# Fitting an antibody to a mixed surface on a STAS domain

A surface that mixes hydrophobic side chains with acidic and basic ones poses a chemical problem: a binder must cover the nonpolar groups without stripping water from charges it cannot pair. The STAS domain-containing protein from Klenkia presents such a site, approached here with an antibody Fv. All structures and binding changes described are computational predictions, not observations.

Target sequence, possibly one domain of the protein: MDDDDLPDLDAITSGSITVDGSTLVLAGDVDFALVNAWERSAQAVGDVERIDAERVTFMGSAGITLVIKIARAAEPRTVELVHPSRPALRPLQAMGVDKLLRVTP

Starting Fv: VH: EVKLVESGGGLVKLGGSLKLSCAASGFTFSLYIMSWVRQTPEKRLELVAAILGGDLYSYYPDTVKGLFTISRDNAKNTLYLQMSRLKSEDTALYYCTRLSDNPNKEQVMDYWGQGTSVTVSS VL: DIVLTQSTSSLSASLGDRVTITCRASQDIDDDLSWYQQRPDGTVKLLIYYASNLNSGVPSRFSGSGSGTDYSLTITNLEQEDIATYFCQQSNGGSGTTFGGGTKLEIK

Computed backbone of the complex, before any changes:
């Protein structure tokens, strides 16, 4: 099936969001289901200094929104986006969200 | 069937204001990044604004920043563009577009409306 | 901003011909290049994404190629409905997206 027409709201995510000290580690498909589940777990995001996106395979609208929330919560400090994969970086750049971050290859 | 229908274009005086609408159907509107793209009389295409599905963040190129406001009403499946202090260079055909949220189609505009024409006159 | 240059603004060809439309980026865009067809009535459709992938429902006589800074759209066996203006687009290199200037295709 060609999935380019509509996203599947009930899709089972294969991604993860984990906290390692002050680093938020994103991996796999960062879609609505993953982000919603993570936000419902009531984990704190205000002390994040870095987002590690090396293993991200997809960054959807929900993932972009999460990154923006983290960046804004940290102001005036700038959150570092470390080792972003191409699928993570492109959507952020397309929306200008990379300007809210410090990107480190 | 994905469908995007723009409205609200017309003739407006220099310095005036105009609000465009785009009615969306055939998809879960709130999950998609939506954008406005305009085509100038010289036929150049320019991104004008984009907005996330949650209405939390909007992107504007410097040319319209502070002058145009993109917004959405997810309950009504409608995208808007509020334009103010209009200049002659804002004369264009304005398209409503949907950005793909498909992992295999990164950030492409997979559906476009028919466009609504804006003419700014002195 | 990344500038996309379509060096040919207008092109004439005959039915059945093969034509190639080019798009050059001001920097490497790593295949993040899409092609759009704008018909004379203003209707715009996505043809090619990620440089070479054919969008669903697009005839196989359309193909995309290229890498780095140099990309092409090829149309074989030109048909009357191919009268249109063709635009390239990229989203790889910074804030927002940019488009090429367009190539208008006319059938003799």
């Amino acid at each position: 099936m060609d999935d380019d027409d509509l996203p599947d709201l009930d899709a089972i995510t294969s991604g993860s969001i984990t906290v390692d000290g002050s680093t938020l580690v994103l991996a796999g498909d960062v879609d609505f289901a993953l982000v919603n589940a993570w936000e419902r777990s009531a984990q704190a995001v205000g002390d994040v200094e870095r987002i590690d996106a090396e293993r991200v395979t997809f960054m959807g609208s929900a993932g972009i929104t999460l990154v923006i929330k983290i960046a804004r919560a940290a102001e005036p400090r700038t959150v570092e986006l470390v080792h972003p994969s191409r699928p993570a970086l492109r959507p952020l750049q397309a929306m200008g969200v990379d300007k809210l971050l410090r990107v480190t290859p | 069937e994905v469908k995007l229908v723009e409205s609200g274009g017309g003739l407006v005086k220099l310095g005036g204001s105009l609000k465009l609408s785009c009615a969306a159907s055939g998809f879960t509107f709130s999950l998609y990044i939506m954008s406005w793209v305009r085509q100038t009389p010289e036929k150049r295409l320019e991104l004008v604004a984009a907005i996330l599905g949650g209405d939390l963040y909007s992107y504007y190129p410097d040319t319209v920043k502070g002058l145009f406001t993109i917004s959405r009403d997810n309950a009504k499946n409608t995208l808007y563009l509020q334009m103010s202090r209009l200049k002659s260079e804002d004369t264009a055909l304005y398209y409503c577009t949907r950005l793909s949220d498909n992992p295999n189609k990164e950030q492409v505009m997979d559906y476009w409306g028919q466009g609504t024409s804006v003419t700014v006159s002195s | 901003d990344i500038v996309l240059t379509q060096s040919t603004s207008s092109l004439s060809a005959s039915l059945g011909d093969r034509v190639t439309i080019t798009c050059r980026a001001s920097q490497d865009i790593d295949d993040d290049l899409s092609w759009y067809q704008q018909r004379p009535d203003g209707t715009v459709k996505l043809l090619i994404y990620y440089a070479s992938n054919l969008n669903s429902g697009v005839p196989s006589r359309f193909s995309g190629s290229g890498s780095g800074t140099d990309y092409s759209l090829t149309i074989t066996n030109l048909e009357q409905e191919d009268i249109a203006t063709y635009f390239c687009q990229q989203s790889n290199g910074g804030s927002g997206t940019t488009f090429g200037g367009g190539t208008k295709l006319e059938i003799k």

Numbering is sequential along each chain. Binder residues are marked heavy or light, and each round is compared with the working design, the best so far.

## Round 1. Heavy Asp101Met

The call for heavy Asp101Met is that predicted binding is down. Aspartate, in CDR-H3, touches target Phe58 and hydrogen-bonds to the backbone of target Ser61. Methionine keeps only the Phe58 contact, and the hydrogen bond from light Ser95 to target Lys99 also disappears. Losing a good hydrogen-bond acceptor may explain the decline, and aspartate stays.

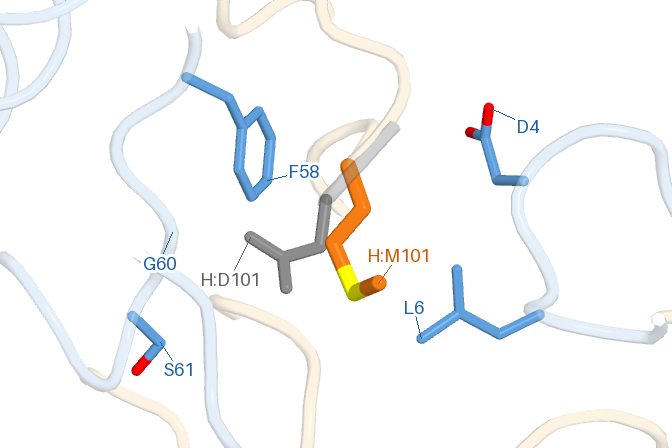
Heavy Asp101Met, with the old side chain in gray, the new in orange and target residues, including Phe58, Gly60 and Ser61, in blue. Only one of the repeated predictions is pictured each time, with dashes for its possible hydrogen bonds; the text goes by what most predictions agree on, which may be fewer bonds.

## Round 2. Heavy Tyr59Gly

With heavy Tyr59Gly, the binder is predicted to hold the target less firmly. The CDR-H2 tyrosine rests against target Met95, which glycine hardly reaches. Hydrogen bonds from heavy Leu56, heavy Tyr57 and light Ser95 also vanish. Glycine probably both removes nonpolar surface and loosens the loop, so tyrosine is kept.

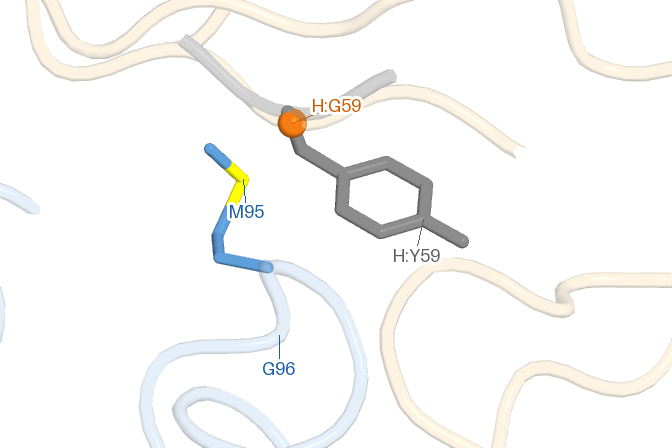
Heavy Tyr59Gly beside target Met95 and Gly96.

## Round 3. Heavy Tyr111His

What heavy Tyr111His does is leave predicted binding about where it was, and it is not adopted. Neither ring at this CDR-H3 position makes lasting contact with the target. Light Ser95 again loses its bond to target Lys99, which suggests that this bond contributes little.

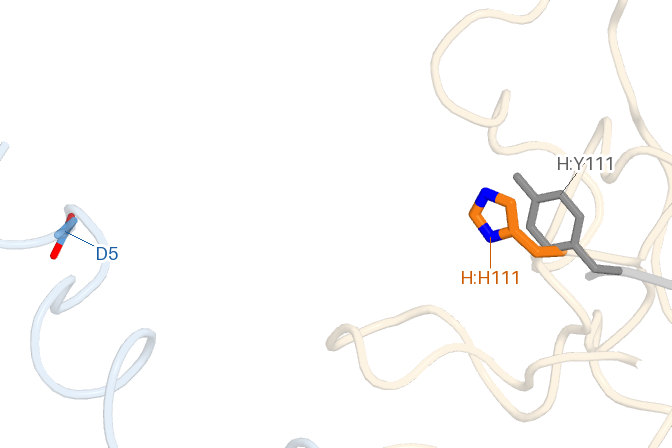
Heavy Tyr111His with target Asp5.

## Round 4. Heavy Tyr57Asp

The verdict on heavy Tyr57Asp is sharply reduced predicted binding. This CDR-H2 tyrosine lies against target Ile68, Met95 and Val97 and hydrogen-bonds to the Met95 backbone. The aspartate variant cannot be placed reliably, so its contacts are unknown, but a short, charged side chain plausibly suits this hydrophobic patch poorly. Tyrosine stays.

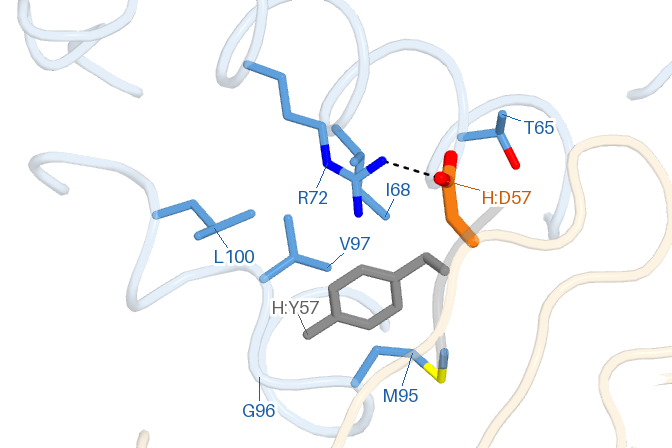
Heavy Tyr57Asp with target Ile68, Met95, Val97 and their neighbours.

## Round 5. Light Ser56Tyr

For light Ser56Tyr, the computed call is essentially flat binding. Serine, in CDR-L2, has no stable target contact, whereas tyrosine reaches target Met1. Heavy Tyr57 and light Asn92 gain hydrogen bonds, but heavy Leu52 leaves target Thr65 and light Ser95 leaves target Lys99. Gains and losses may cancel, and the working design is unchanged.

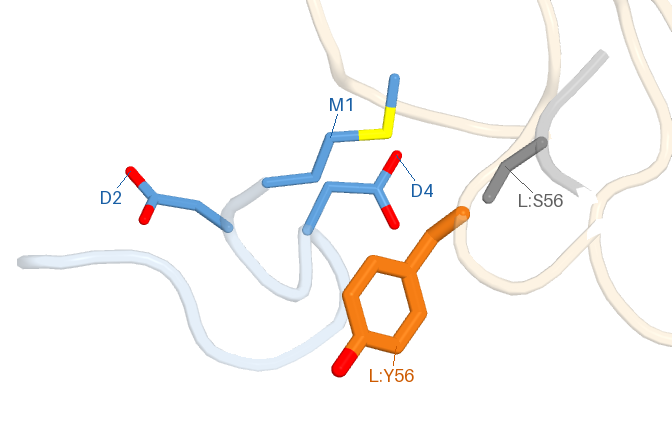
Light Ser56Tyr near target Met1, Asp2 and Asp4.

## Round 6. Heavy Leu56Gln

With heavy Leu56Gln, the binder is expected to hold the target about as firmly as before. Leucine, in CDR-H2, hydrogen-bonds through its backbone to target Arg72, while glutamine makes no persistent contact. The bonds from light Ser95 to target Lys99 and from heavy Asp101 to target Ser61 also go, so the latter may not fully explain round 1. Leucine is retained.

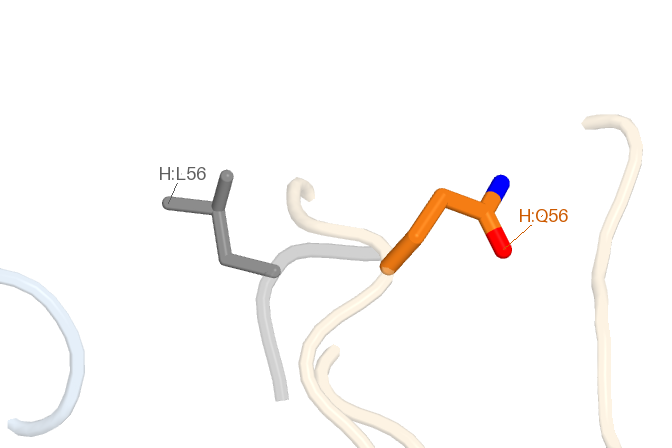
Heavy Leu56Gln, with the old binder superimposed on the new pose and no target residue near enough to draw.

## Round 7. Heavy Tyr32His and light Asn92Tyr

What heavy Tyr32His and light Asn92Tyr do together is leave modelled binding much as it was. In CDR-H1, histidine hydrogen-bonds to target Asp5 where tyrosine had no stable partner, and heavy Phe27 and Thr28 also engage that aspartate. In CDR-L3, asparagine's hydrogen bond and contact with target Arg90 give way to tyrosine lying against target Arg86. Heavy Asp101 loses its bond to target Ser61. The exchange appears balanced, and neither mutation is kept.

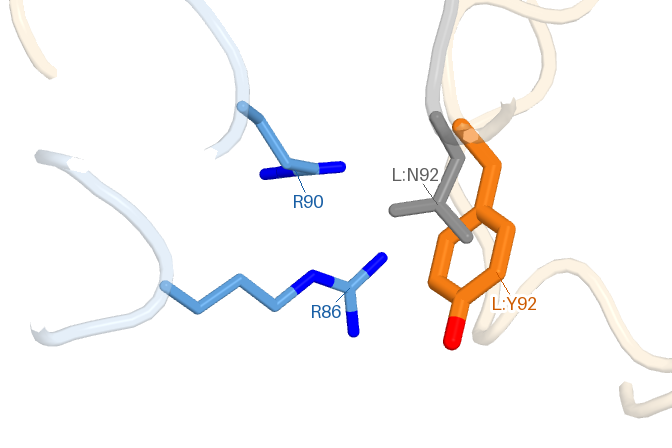
Light Asn92Tyr with target Arg86 and Arg90.

## Round 8. Heavy Tyr57Thr

The verdict on heavy Tyr57Thr is a large fall in predicted binding. No dependable pose emerges to show what replaces tyrosine's contacts with target Ile68, Met95 and Val97. Because threonine is neutral, charge alone cannot account for both results at this position. The likelier common cause is loss of the ring and its reach, and tyrosine stays.

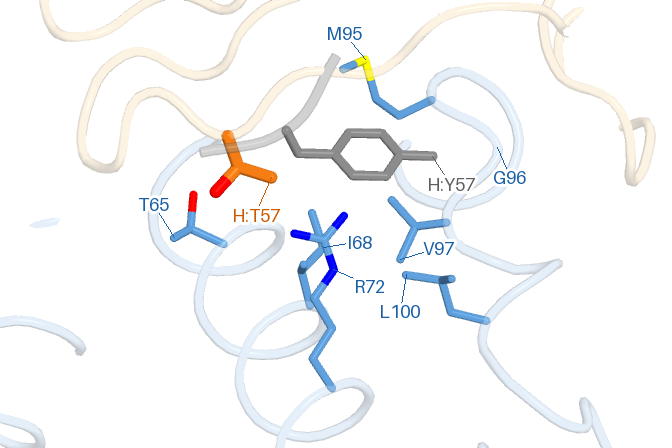
Heavy Tyr57Thr with target Ile68, Met95, Val97 and surrounding residues.

## Round 9. Heavy Leu31His and heavy Asp101Glu

The call for heavy Leu31His with heavy Asp101Glu is that predicted binding is up. In CDR-H1, histidine keeps leucine's contact with target Phe32 but gives up target Pro7. Glutamate preserves the hydrogen bond to the target Ser61 backbone and lies against target Gly60 and Ser61 instead of Phe58, while light Ser95 loses its bond.

The extra methylene may seat the carboxylate more comfortably, but neither mutation is tested alone, so neither can take the credit. Both enter the working design.

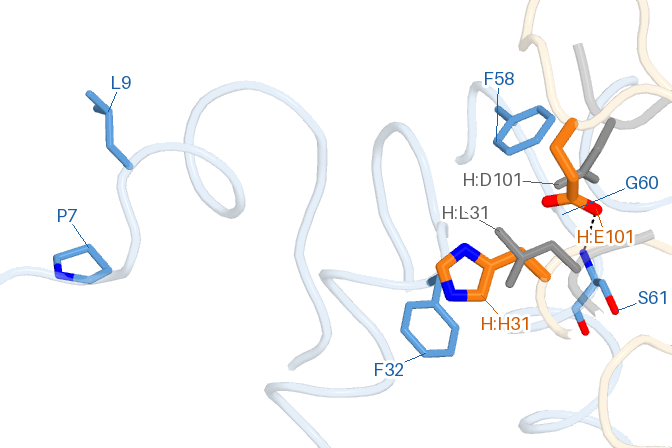
Heavy Leu31His and Asp101Glu with target Pro7, Phe32, Phe58, Gly60 and Ser61.

## Round 10. Heavy Glu106Ser

With heavy Glu106Ser, the binder is predicted to hold the target more firmly. The CDR-H3 glutamate touches target Phe58 and Pro91 and forms a salt bridge with target Arg90. Serine keeps the Phe58 contact and bonds to Arg90 through its own backbone, while heavy Arg98 gains a salt bridge to target Asp5.

Holding a carboxylate beside nonpolar residues may cost more in lost hydration than its salt bridge repays. Serine is carried forward.

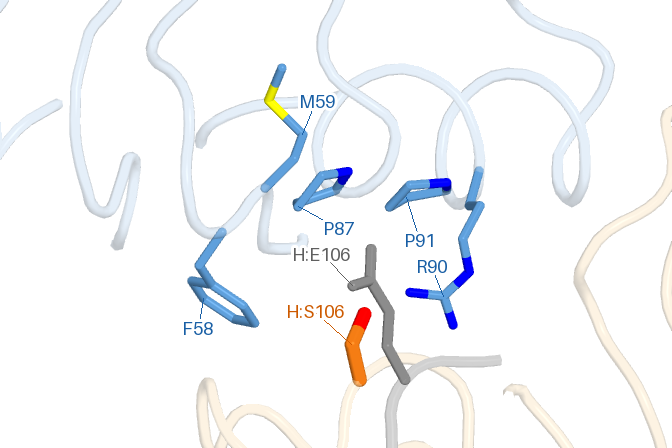
Heavy Glu106Ser near target Phe58, Arg90 and Pro91.

## Round 11. Heavy Tyr32His and heavy Ile33Pro

What heavy Tyr32His and heavy Ile33Pro do is reduce computed binding. Histidine meets target Asp4 where tyrosine grazed target Asp5, and proline keeps isoleucine's contact with target Ser61. Light Tyr50 gains contact with target Arg90, but heavy Leu52 leaves target Thr65 and the heavy Arg98 salt bridge breaks. Proline may distort CDR-H1, although its effect is not isolated. Both mutations are discarded.

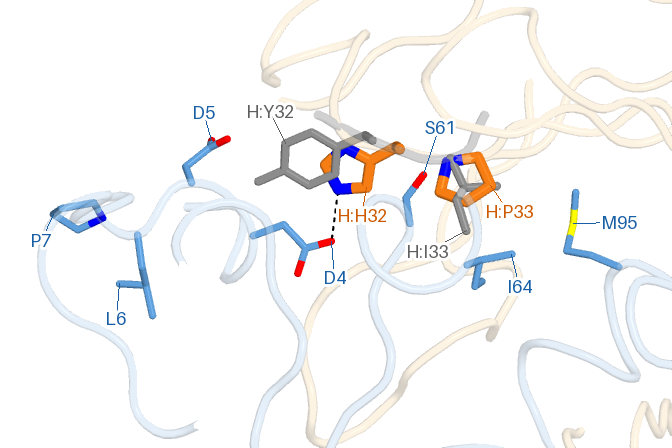
Heavy Tyr32His and Ile33Pro with target Asp4, Asp5, Ser61 and Met95.

## Round 12. Light Ser56Asn

The verdict on light Ser56Asn is practically unchanged predicted binding. Serine touches target Met1 in the current working design, and asparagine does not. The heavy Arg98 salt bridge is also lost without evident cost, which argues against that bridge alone explaining round 10 or 11. Serine remains.

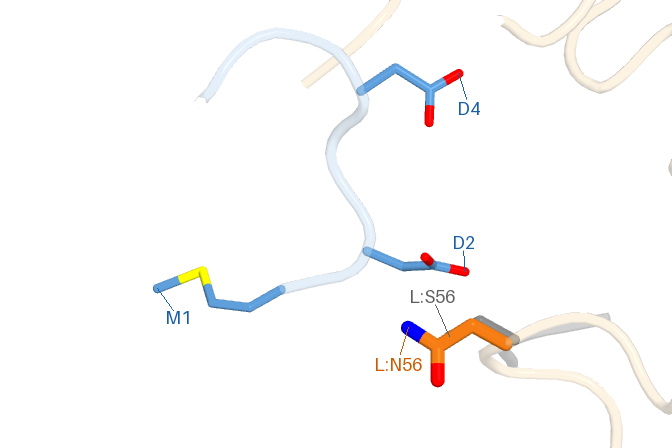
Light Ser56Asn with target Met1, Asp2 and Asp4.

## Round 13. Heavy Leu56Lys and heavy Tyr111Trp

For heavy Leu56Lys with heavy Tyr111Trp, the computed call is roughly flat binding. Lysine loses leucine's contact with target Lys69 and its backbone bond to target Arg72, while tryptophan, like tyrosine, finds no lasting partner. Heavy Leu52 and Arg98 also release target Thr65 and Asp5, respectively. The contacts do not explain why these losses are tolerated, and neither mutation is adopted.

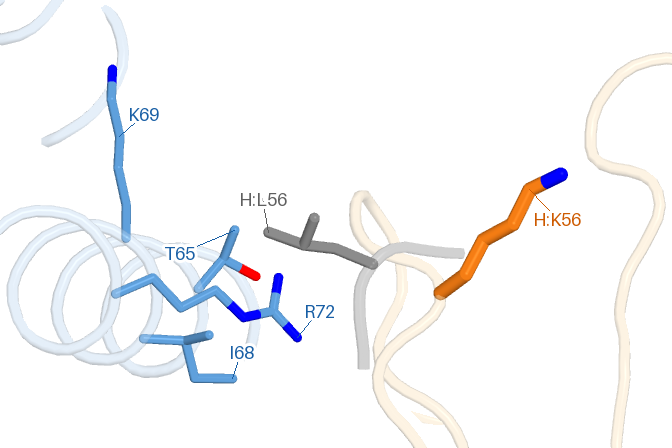
Heavy Leu56Lys with target Thr65, Ile68, Lys69 and Arg72.

## Round 14. Heavy Gln107Met

With heavy Gln107Met, the binder is expected to grip the target more firmly. Glutamine, in CDR-H3, touches only target Pro91 at this stage, whereas methionine spans target Pro91, Ala94 and Met95. Heavy Ile33 also regains contact with target Met95, and light Ser95 its bond to target Lys99. A flexible, nonpolar side chain probably suits this hydrophobic helical surface better than an amide does. Methionine joins the working design.

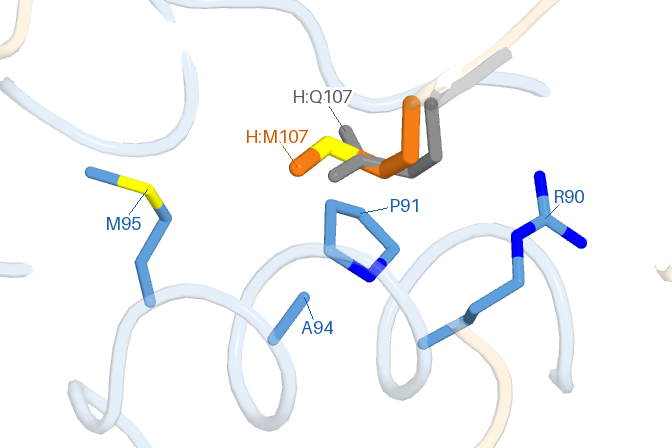
Heavy Gln107Met with target Arg90, Pro91, Ala94 and Met95.

## Round 15. Heavy Ser106Val and light Gly93His

What heavy Ser106Val and light Gly93His do is lower predicted binding. Valine keeps serine's contact with target Phe58 and adds target Pro91. In CDR-L3, glycine only brushes target Gln93, and histidine only brushes target Arg86. Heavy Pro103 parts from target Asp29, and light Ser95 from target Lys99. Either valine's branching or the loss of glycine's flexibility could strain a loop, but the effects cannot be separated. Neither mutation is kept.

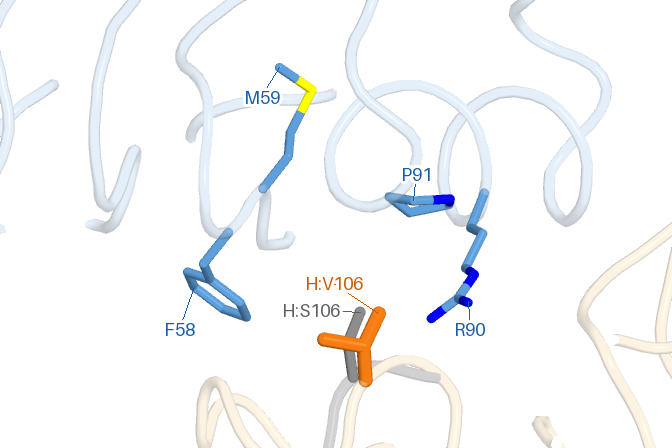
Heavy Ser106Val with target Phe58, Met59, Arg90 and Pro91.

## The resulting design and the target's preferences

The best design carries heavy Leu31His, Asp101Glu, Glu106Ser and Gln107Met, with the light chain unaltered. It is predicted to bind far better than the starting Fv, and its interface is modelled with confidence.

Final Fv: VH: EVKLVESGGGLVKLGGSLKLSCAASGFTFSHYIMSWVRQTPEKRLELVAAILGGDLYSYYPDTVKGLFTISRDNAKNTLYLQMSRLKSEDTALYYCTRLSENPNKSMVMDYWGQGTSVTVSS VL: DIVLTQSTSSLSASLGDRVTITCRASQDIDDDLSWYQQRPDGTVKLLIYYASNLNSGVPSRFSGSGSGTDYSLTITNLEQEDIATYFCQQSNGGSGTTFGGGTKLEIK

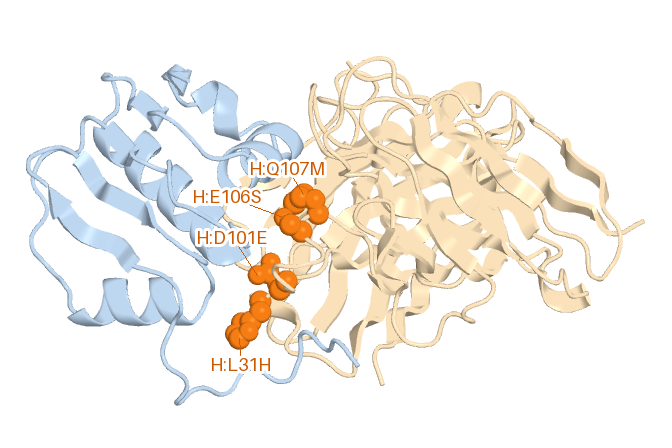
The final complex, with the target in pale blue, the binder in pale orange and the side chains that differ from the start as orange spheres.

The predictions favor, above all, nonpolar cover for target Met95 and its neighbours. This means tyrosine at heavy 57 and 59 and methionine at heavy 107, supported by heavy Ile33, Ala50 and Leu52. Around this patch, they favor a small polar serine at heavy 106 beside target Phe58, and a carboxylate at heavy 101 facing the target Ser61 backbone, best seen as glutamate together with heavy His31. Light Asp30 and Asp32 complement the basic patch of target Arg86 and Arg90, although no round tests them.

The mutations tried at heavy 56, heavy 111 and light 56 offer no predicted gain. Proline at heavy 33, valine at heavy 106 and histidine at light 93 warrant caution, though each appears only in a pair. The clearest changes to avoid are methionine at heavy 101, glycine at heavy 59 and, most of all, a short polar or charged side chain at heavy 57.